The target is small ribosomal subunit protein bS6.

Target sequence: METRKYEITYIIRPDIEESAKSELVDRFDKILADNGATIADSKDWSTRRFAYPIAKYTEGTYHVVNLTTDSDQALNEFDRLAKFSDDILRHMIVKLDA

Starting binder: GEEEDAARLRELKRRMPAAAREALKAKSEEEAQAIMLRLMAEVFGPNLSELSPGTRQFWRASMTRLWSLYEQMLAER

Here is the predicted structure of the unmutated complex.
């Protein structure tokens, strides 16, 4: 059975209230876990100023999730729901062991 | 290490504008991201799990810069 390693990086708007941010992170971690991913790590990486604005924000908090999965289900559901979130400025799903 | 990352920075500075311009021609945001990720794979290699933690952070910062450049170009056309 082929287990694939991924890293998801998503950028959270800087003006989100802290409890709302925690809820957002917990919600997206649960989305991944409920759809077959095993989360190895989920943490804030950094709050960084962007070289150019993203959606008119000049900075954001980068949250990084390292996970494994043997299907695309978790990734597809994460991608779909992240696109509808007003609080996620950008997200990237990258296969680590390509 | 540090010498490889310096070489990567020079290559990225040279190639990012063309990659962002190519991404502008994409039919979707997913395709634009794939174009930009292709440059990243050419510069950093295809297997990110083999990179040191420091180089992985450099990759994340670089990808964010490339995406921001693309967004700026998109807004200006």
């Amino acid at each position: 059975m082929e287990t694939r390693k991924y890293e998801i990086t998503y950028i959270i708007r800087p003006d989100i209230e802290e409890s709302a941010k925690s809820e957002l992170v917990d919600r997206f971690d649960k989305i991944l876990a409920d759809n077959g991913a095993t989360i190895a790590d989920s943490k804030d990486w950094s709050t960084r100023r962007f070289a150019y604005p993203i959606a008119k924000y000049t900075e954001g908090t980068y949250h990084v999730v390292n996970l494994t999965t043997d299907s695309d289900q978790a990734l597809n559901e994460f991608d779909r729901l992240a696109k509808f979130s007003d609080d996620i400025l950008r997200h990237m799903i990258v296969k680590l062991d390509a | 290490g540090e010498e490889e990352d310096a070489a990567r920075l020079r290559e990225l500075k040279r190639r990012m504008p063309a990659a962002a311009r190519e991404a502008l021609k994409a039919k979707s945001e997913e395709e634009a991201q794939a174009i930009m990720l292709r440059l990243m794979a050419e510069v950093f290699g295809p297997n990110l799990s083999e990179l040191s933690p420091g180089t992985r952070q450099f990759w994340r910062a670089s990808m964010t810069r490339l995406w921001s450049l693309y967004e700026q170009m998109l807004a200006e056309r």

All structures and binding outcomes here are computed by a model; none is measured.

The first mutant combines E30K and Q57E. Binder Glu30, in helix 2, forms a salt bridge with target Lys83, while Gln57, in helix 3, rests against target Trp45. The mutant ranks far better and becomes the parent sequence. Lys30 now pairs with target Asp79, and Glu57 adds a hydrogen bond to Trp45. Either could help, as could new contacts from binder Gln33, Leu37 and Pro46.

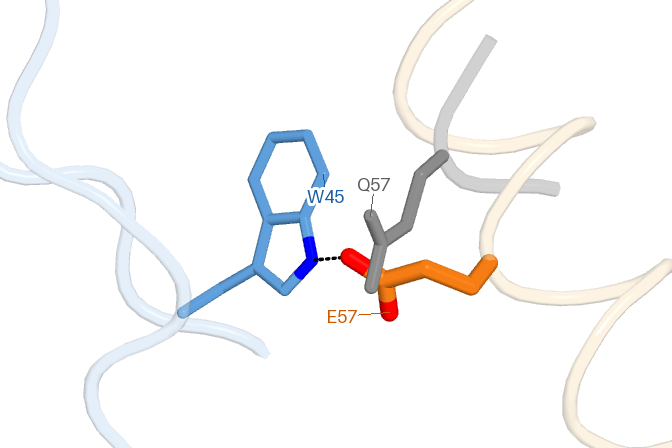
Q57E beside target Trp45, with the old side chain gray, the new one orange and target residues blue. The close-ups each come from a single predicted structure, whose polar contacts are dashed; the text follows the consensus of the predictions, so the two can differ.

Next come N47M and W67T. The binder's loop residue Asn47 grazes the target's C-terminal tail, while Trp67, in helix 3, lies across target Thr9, Ile11, Arg90, His91 and Met92. Predicted binding is far weaker, and the model cannot place the binder reliably. Threonine is probably too small to cover that strand surface, though N47M may contribute.

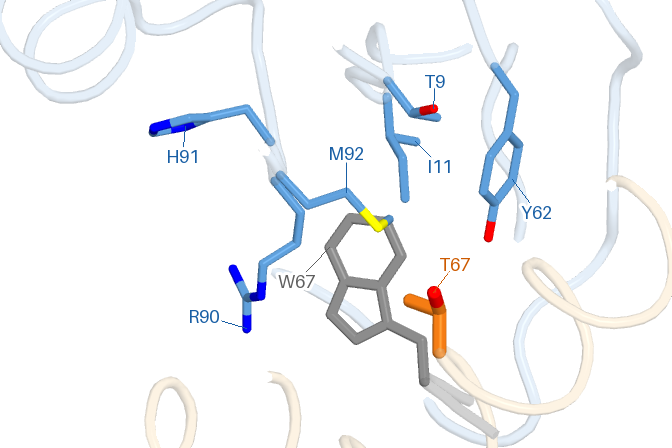
W67T with target Thr9, Ile11, Tyr62, Arg90, His91 and Met92.

W59R and W67N replace two helix 3 tryptophans, one touching target Val94 and the other spanning the patch around Met92. This mutant ranks far worse, with no dependable docking. Both mutants lacking Trp67 lose their placement, which suggests that its broad ring matters.

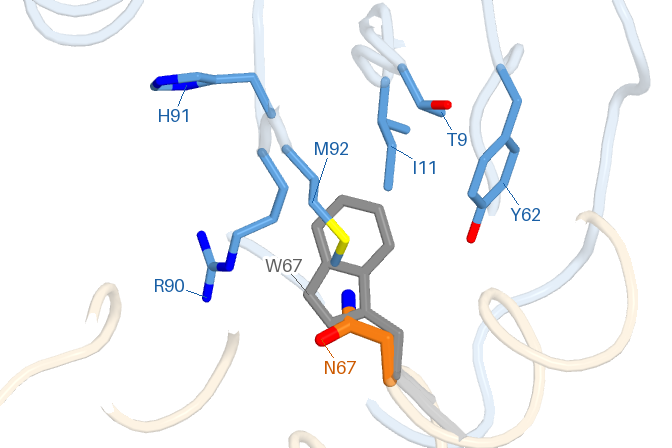
W67N, laid onto the parent's pose, with target Thr9, Ile11, Tyr62, Arg90, His91 and Met92.

Q33S is paired with T64F. Binder Gln33 hydrogen-bonds to the backbone of target His91 and touches Met92; binder Thr64 sits against target Trp45 and Tyr62. The modelled interface deteriorates sharply. Ser33 makes no lasting contact, and Phe64 leaves Trp45 for Thr9, Ile11 and Met92, keeping Tyr62. The ring may crowd a surface already served by binder Trp67.

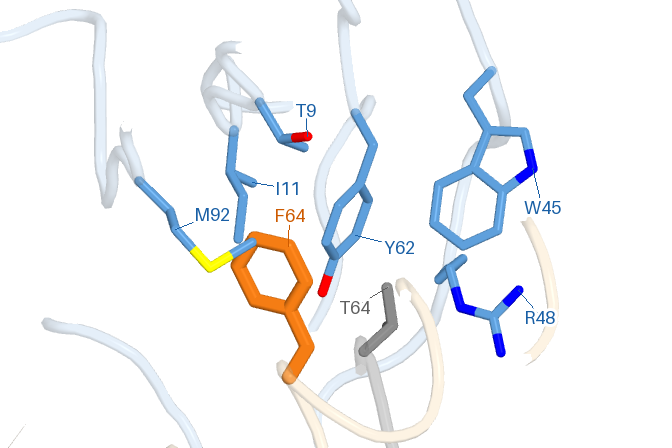
T64F among target Thr9, Ile11, Trp45, Arg48, Tyr62 and Met92.

N47Q and R56E alter the lightly engaged Asn47 and helix 3's Arg56, which forms a salt bridge with target Glu7, hydrogen-bonds to Asn66 and touches Leu96. By the model, the mutant is far less likely to bind. Its placement is uncertain, plausibly because Glu56 and target Glu7 would repel each other.

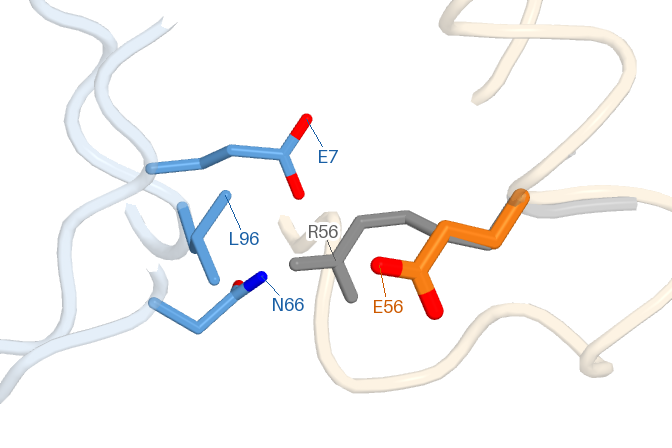
R56E, laid onto the parent's pose, with target Glu7, Asn66 and Leu96.

T64V and E71F both fall in helix 3, where Thr64 meets target Trp45 and Tyr62, and Glu71 forms a salt bridge with target Arg90. The mutant ranks better, so both edits enter the parent sequence. Val64 keeps the same aromatic neighbours, and swapping a hydroxyl for a methyl may suit them. Phe71 gives up the salt bridge but lies against Arg90 and target Ile54. Their separate contributions are unknown.

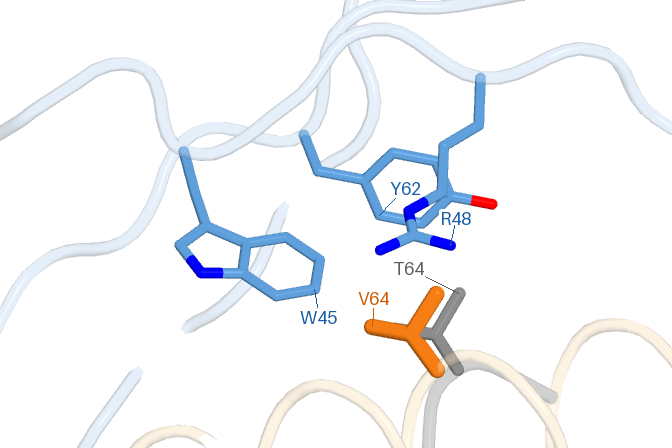
T64V with target Trp45, Arg48 and Tyr62.

The following mutant carries L48P and S68E. Binder Leu48, in the loop, touches target Leu96 and makes backbone hydrogen bonds with Leu96 and Asp97; Ser68, in helix 3, only brushes target Tyr62. Predicted binding is essentially unchanged, and the parent sequence stays. Glu68 gains a salt bridge with target Arg48 and a hydrogen bond to Tyr62, while Pro48, lacking an amide hydrogen, loses the backbone bonds. Gain and loss may cancel.

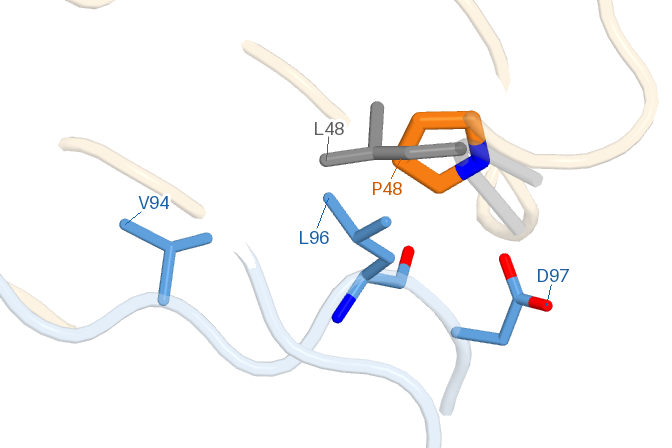
L48P beside target Val94, Leu96 and Asp97.

L48A and R56Q change the loop leucine bonded to the target's tail and the arginine paired with target Glu7. Together they are expected to reduce affinity. Ala48 preserves the backbone bonds, whereas Gln56 holds no stable contact, so the missing arginine is the likelier cause.

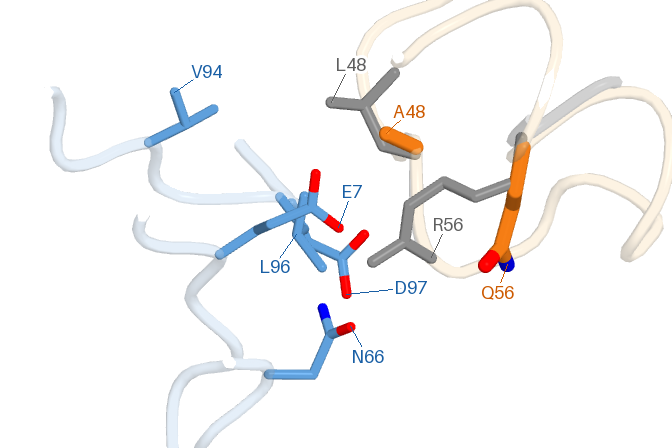
L48A and R56Q with target Glu7, Asn66, Val94, Leu96 and Asp97.

E57P and A61S edit neighbouring turns of helix 3, both touching target Trp45, with Glu57 also hydrogen-bonded to it. The result ranks far worse. Ser61 still meets Trp45, but Pro57 does not, and the binder's loop loses backbone bonds to target Asp97. Proline may distort the helix besides removing a hydrogen bond.

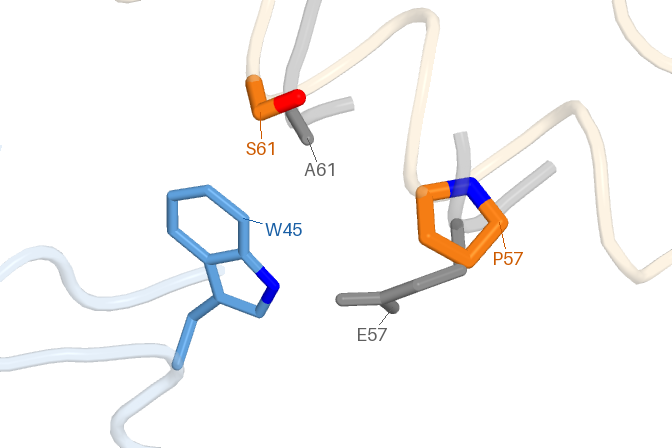
E57P and A61S beside target Trp45.

R60W comes with M63S, also in helix 3. Binder Arg60 forms a salt bridge with target Glu7 and lies along target Trp45 and Val64; Met63 touches target Met92. Predicted binding is much weaker, with no trustworthy arrangement of the chains. Losing the charge pair, adding bulk or shrinking a nonpolar contact could each be responsible.

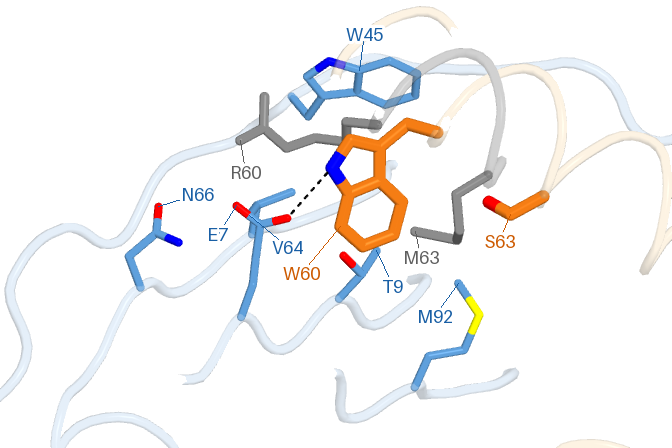
R60W and M63S with target Glu7, Thr9, Trp45, Val64, Asn66 and Met92.

With Q33R and R56M, the binder changes its links to the backbone of target His91 and to Glu7 and Asn66, respectively. The modelled interface deteriorates markedly. Arg33 still touches target Met92 but loses the hydrogen bond, and Met56 merely skims Glu7 and Leu96. A long neutral chain seems a poor substitute for Arg56, although Q33R may share the cost.

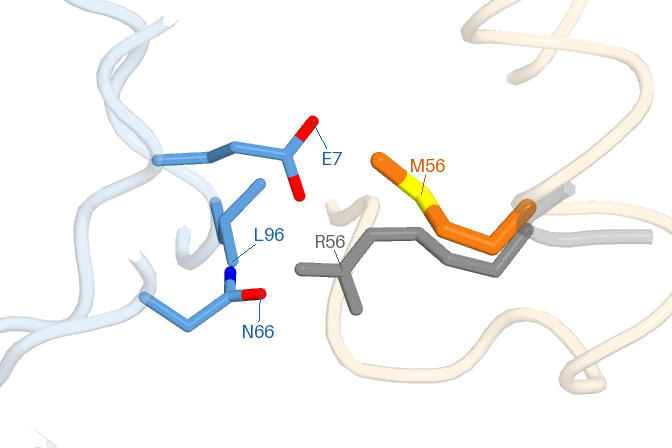
R56M near target Glu7, Asn66 and Leu96.

L37Y and M63V involve helix 2's Leu37, which touches target Met92 and Val94, and helix 3's Met63, also against Met92. This mutant is much less likely to bind, by the model. Tyr37 retains only Val94, Val63 still meets Met92, and binder Glu29 loses its salt bridge with target Arg90. The nonpolar patch may fit the original shapes better.

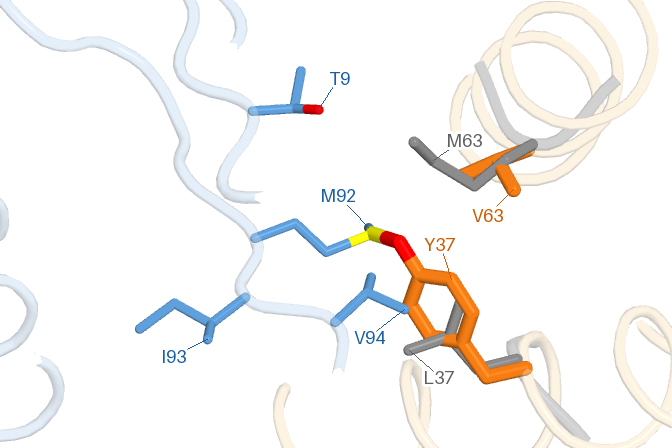
L37Y and M63V with target Thr9, Met92, Ile93 and Val94.

E57R and R60Q replace two binder residues flanking target Trp45, the second also paired with target Glu7. They are expected to reduce affinity greatly, and the model finds no convincing complex. Both mutants lacking Arg60 behave this way, suggesting that its charge matters, though neither isolates it.

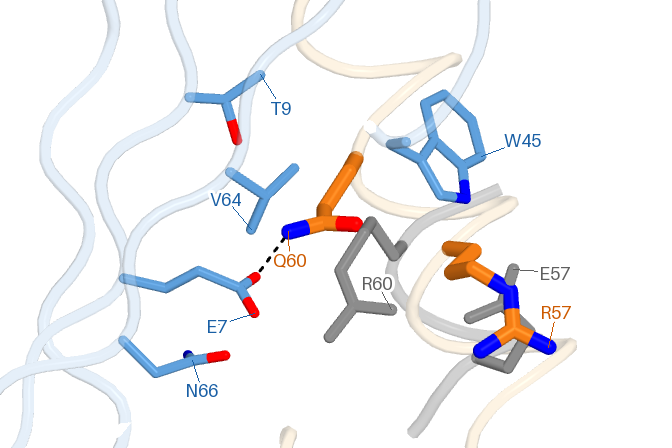
E57R and R60Q with target Glu7, Thr9, Trp45, Val64 and Asn66.

P46A and L48K lie in the binder's loop, where Pro46 pairs backbone to backbone with target Ala98, and Leu48 with target Leu96. The mutant ranks worse. Lys48 keeps its Leu96 bond, but Ala46 only grazes the tail, and the loop's hydrogen bonds to target Asp97 disappear. Proline's rigidity may help hold the loop in register.

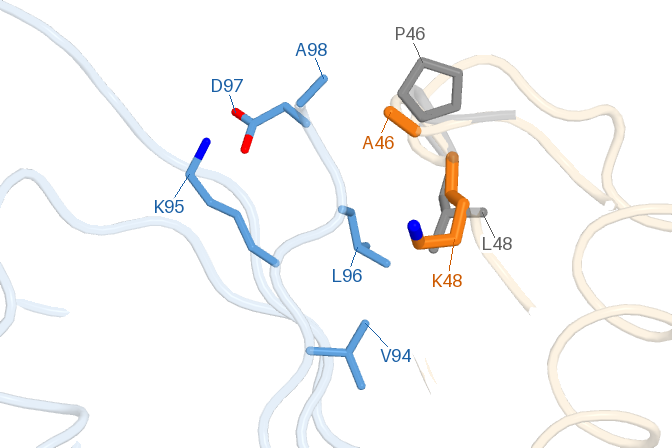
P46A and L48K along target Val94, Lys95, Leu96, Asp97 and Ala98.

P46A now accompanies A75E, changing the proline bonded to target Ala98 and a helix 3 alanine touching target Tyr52. Predicted binding is far weaker. Glu75 keeps the Tyr52 contact, while the Ala98 and Asp97 bonds vanish again. That repetition implicates P46A, but the contacts do not explain the larger drop.

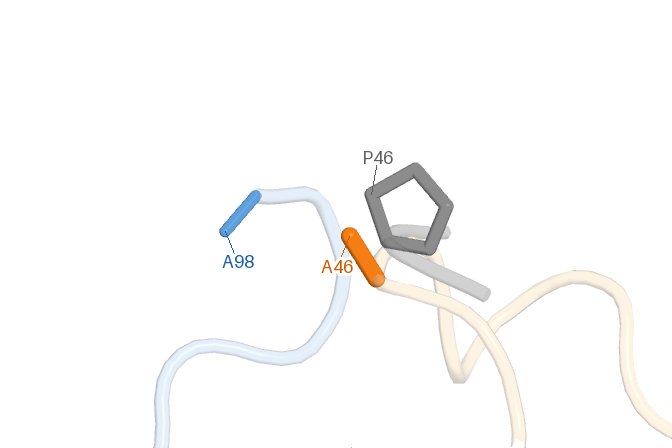
P46A beside target Ala98.

Another mutant joins L9E to S68E. Binder Leu9, in helix 1, has no regular target partner, and Ser68 sits lightly against target Tyr62. The modelled interface improves, making this the parent sequence. Glu68 again forms a salt bridge with target Arg48 and a hydrogen bond to Tyr62, this time with Leu48 retained. Glu9 stays off the interface, so S68E is the likelier contributor, though an indirect effect of L9E remains possible.

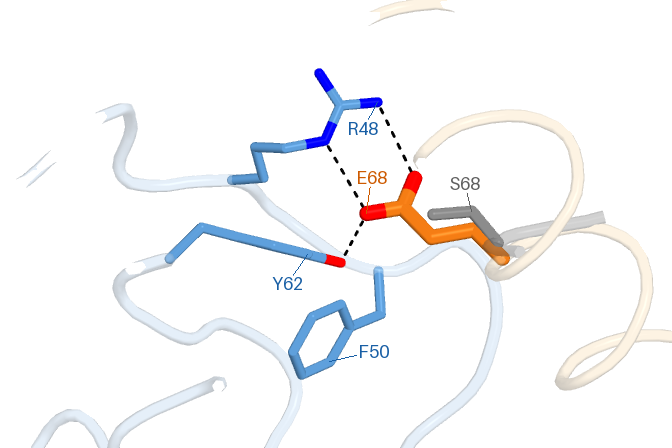
S68E with target Arg48, Phe50 and Tyr62.

W59E and F71E remove two binder aromatics: Trp59 against target Val94, and Phe71 against target Ile54 and Arg90. The mutant ranks about the same and is not kept. Glu59 makes no persistent contact, while Glu71 keeps both neighbours and restores its salt bridge with Arg90 as binder Glu29 loses its own. Neither ring appears essential, although opposing effects could be hidden.

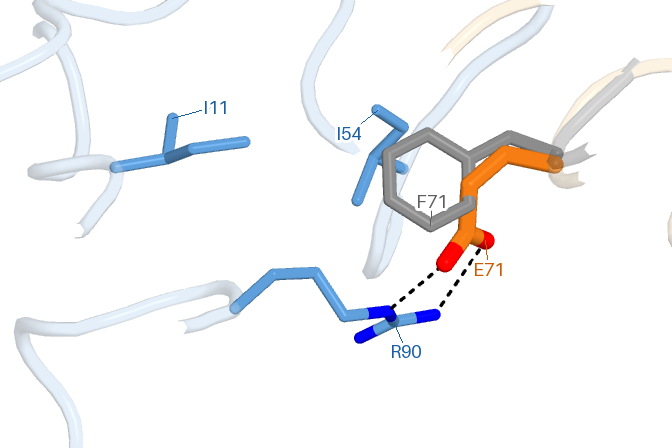
F71E with target Ile11, Ile54 and Arg90.

L48N and A61G change the loop leucine bonded to target Leu96 and Asp97 and the helix 3 alanine against target Trp45. The pair ranks far worse. Asn48 still touches Leu96 but loses its backbone bonds, and Gly61 scarcely reaches Trp45. Since the L48P mutant loses those bonds with no net penalty, glycine's missing methyl and poor helix propensity may also matter.

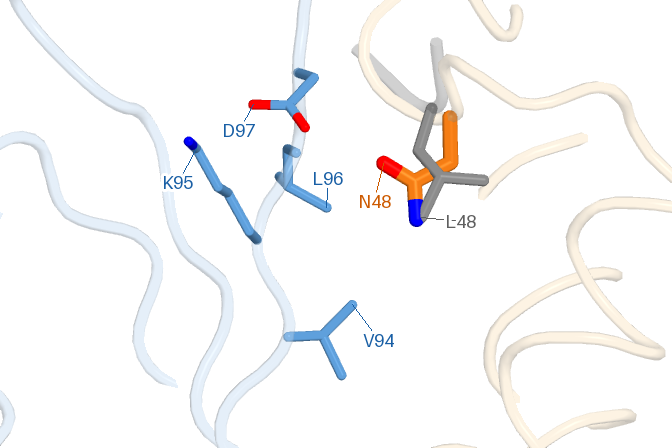
L48N beside target Val94, Lys95, Leu96 and Asp97.

The best design overall carries L9E, E30K, Q57E, T64V, S68E and E71F. It ranks far better than the starting binder, and its predicted interface is confident.

Final binder: GEEEDAARERELKRRMPAAAREALKAKSEKEAQAIMLRLMAEVFGPNLSELSPGTREFWRASMVRLWELYFQMLAER

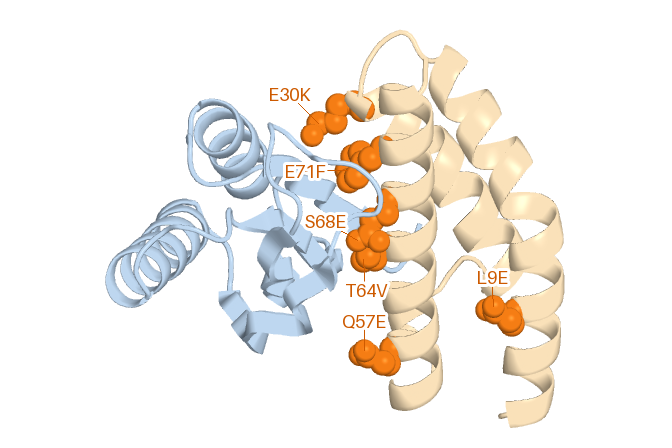
The final complex, with the target pale blue, the binder pale orange and side chains that differ from the start as orange spheres.

Against this target, the predictions favor a binder whose helix 3 covers the strands with a large aromatic at position 67, supported by nonpolar Leu37 and Met63 near target Met92. Compact Ala61 and Val64 suit target Trp45, alongside a hydrogen-bonding Glu57. Around this core, they favor matched charges: Arg56 and Arg60 for target Glu7, Glu68 for target Arg48, and Lys30 for target Asp79. Binder Gln33 bonds to the backbone of target His91, and the loop from Pro46 to Ser49 holds the target's tail through backbone hydrogen bonds. Binder positions 59 and 71 appear more tolerant.

The predictions disfavor shrinking Trp67, replacing either arginine or Pro46, adding bulk at binder positions 37 or 64, and putting proline or glycine into helix 3. Because every edit comes with a partner, these preferences are inferences, best supported where several mutants agree.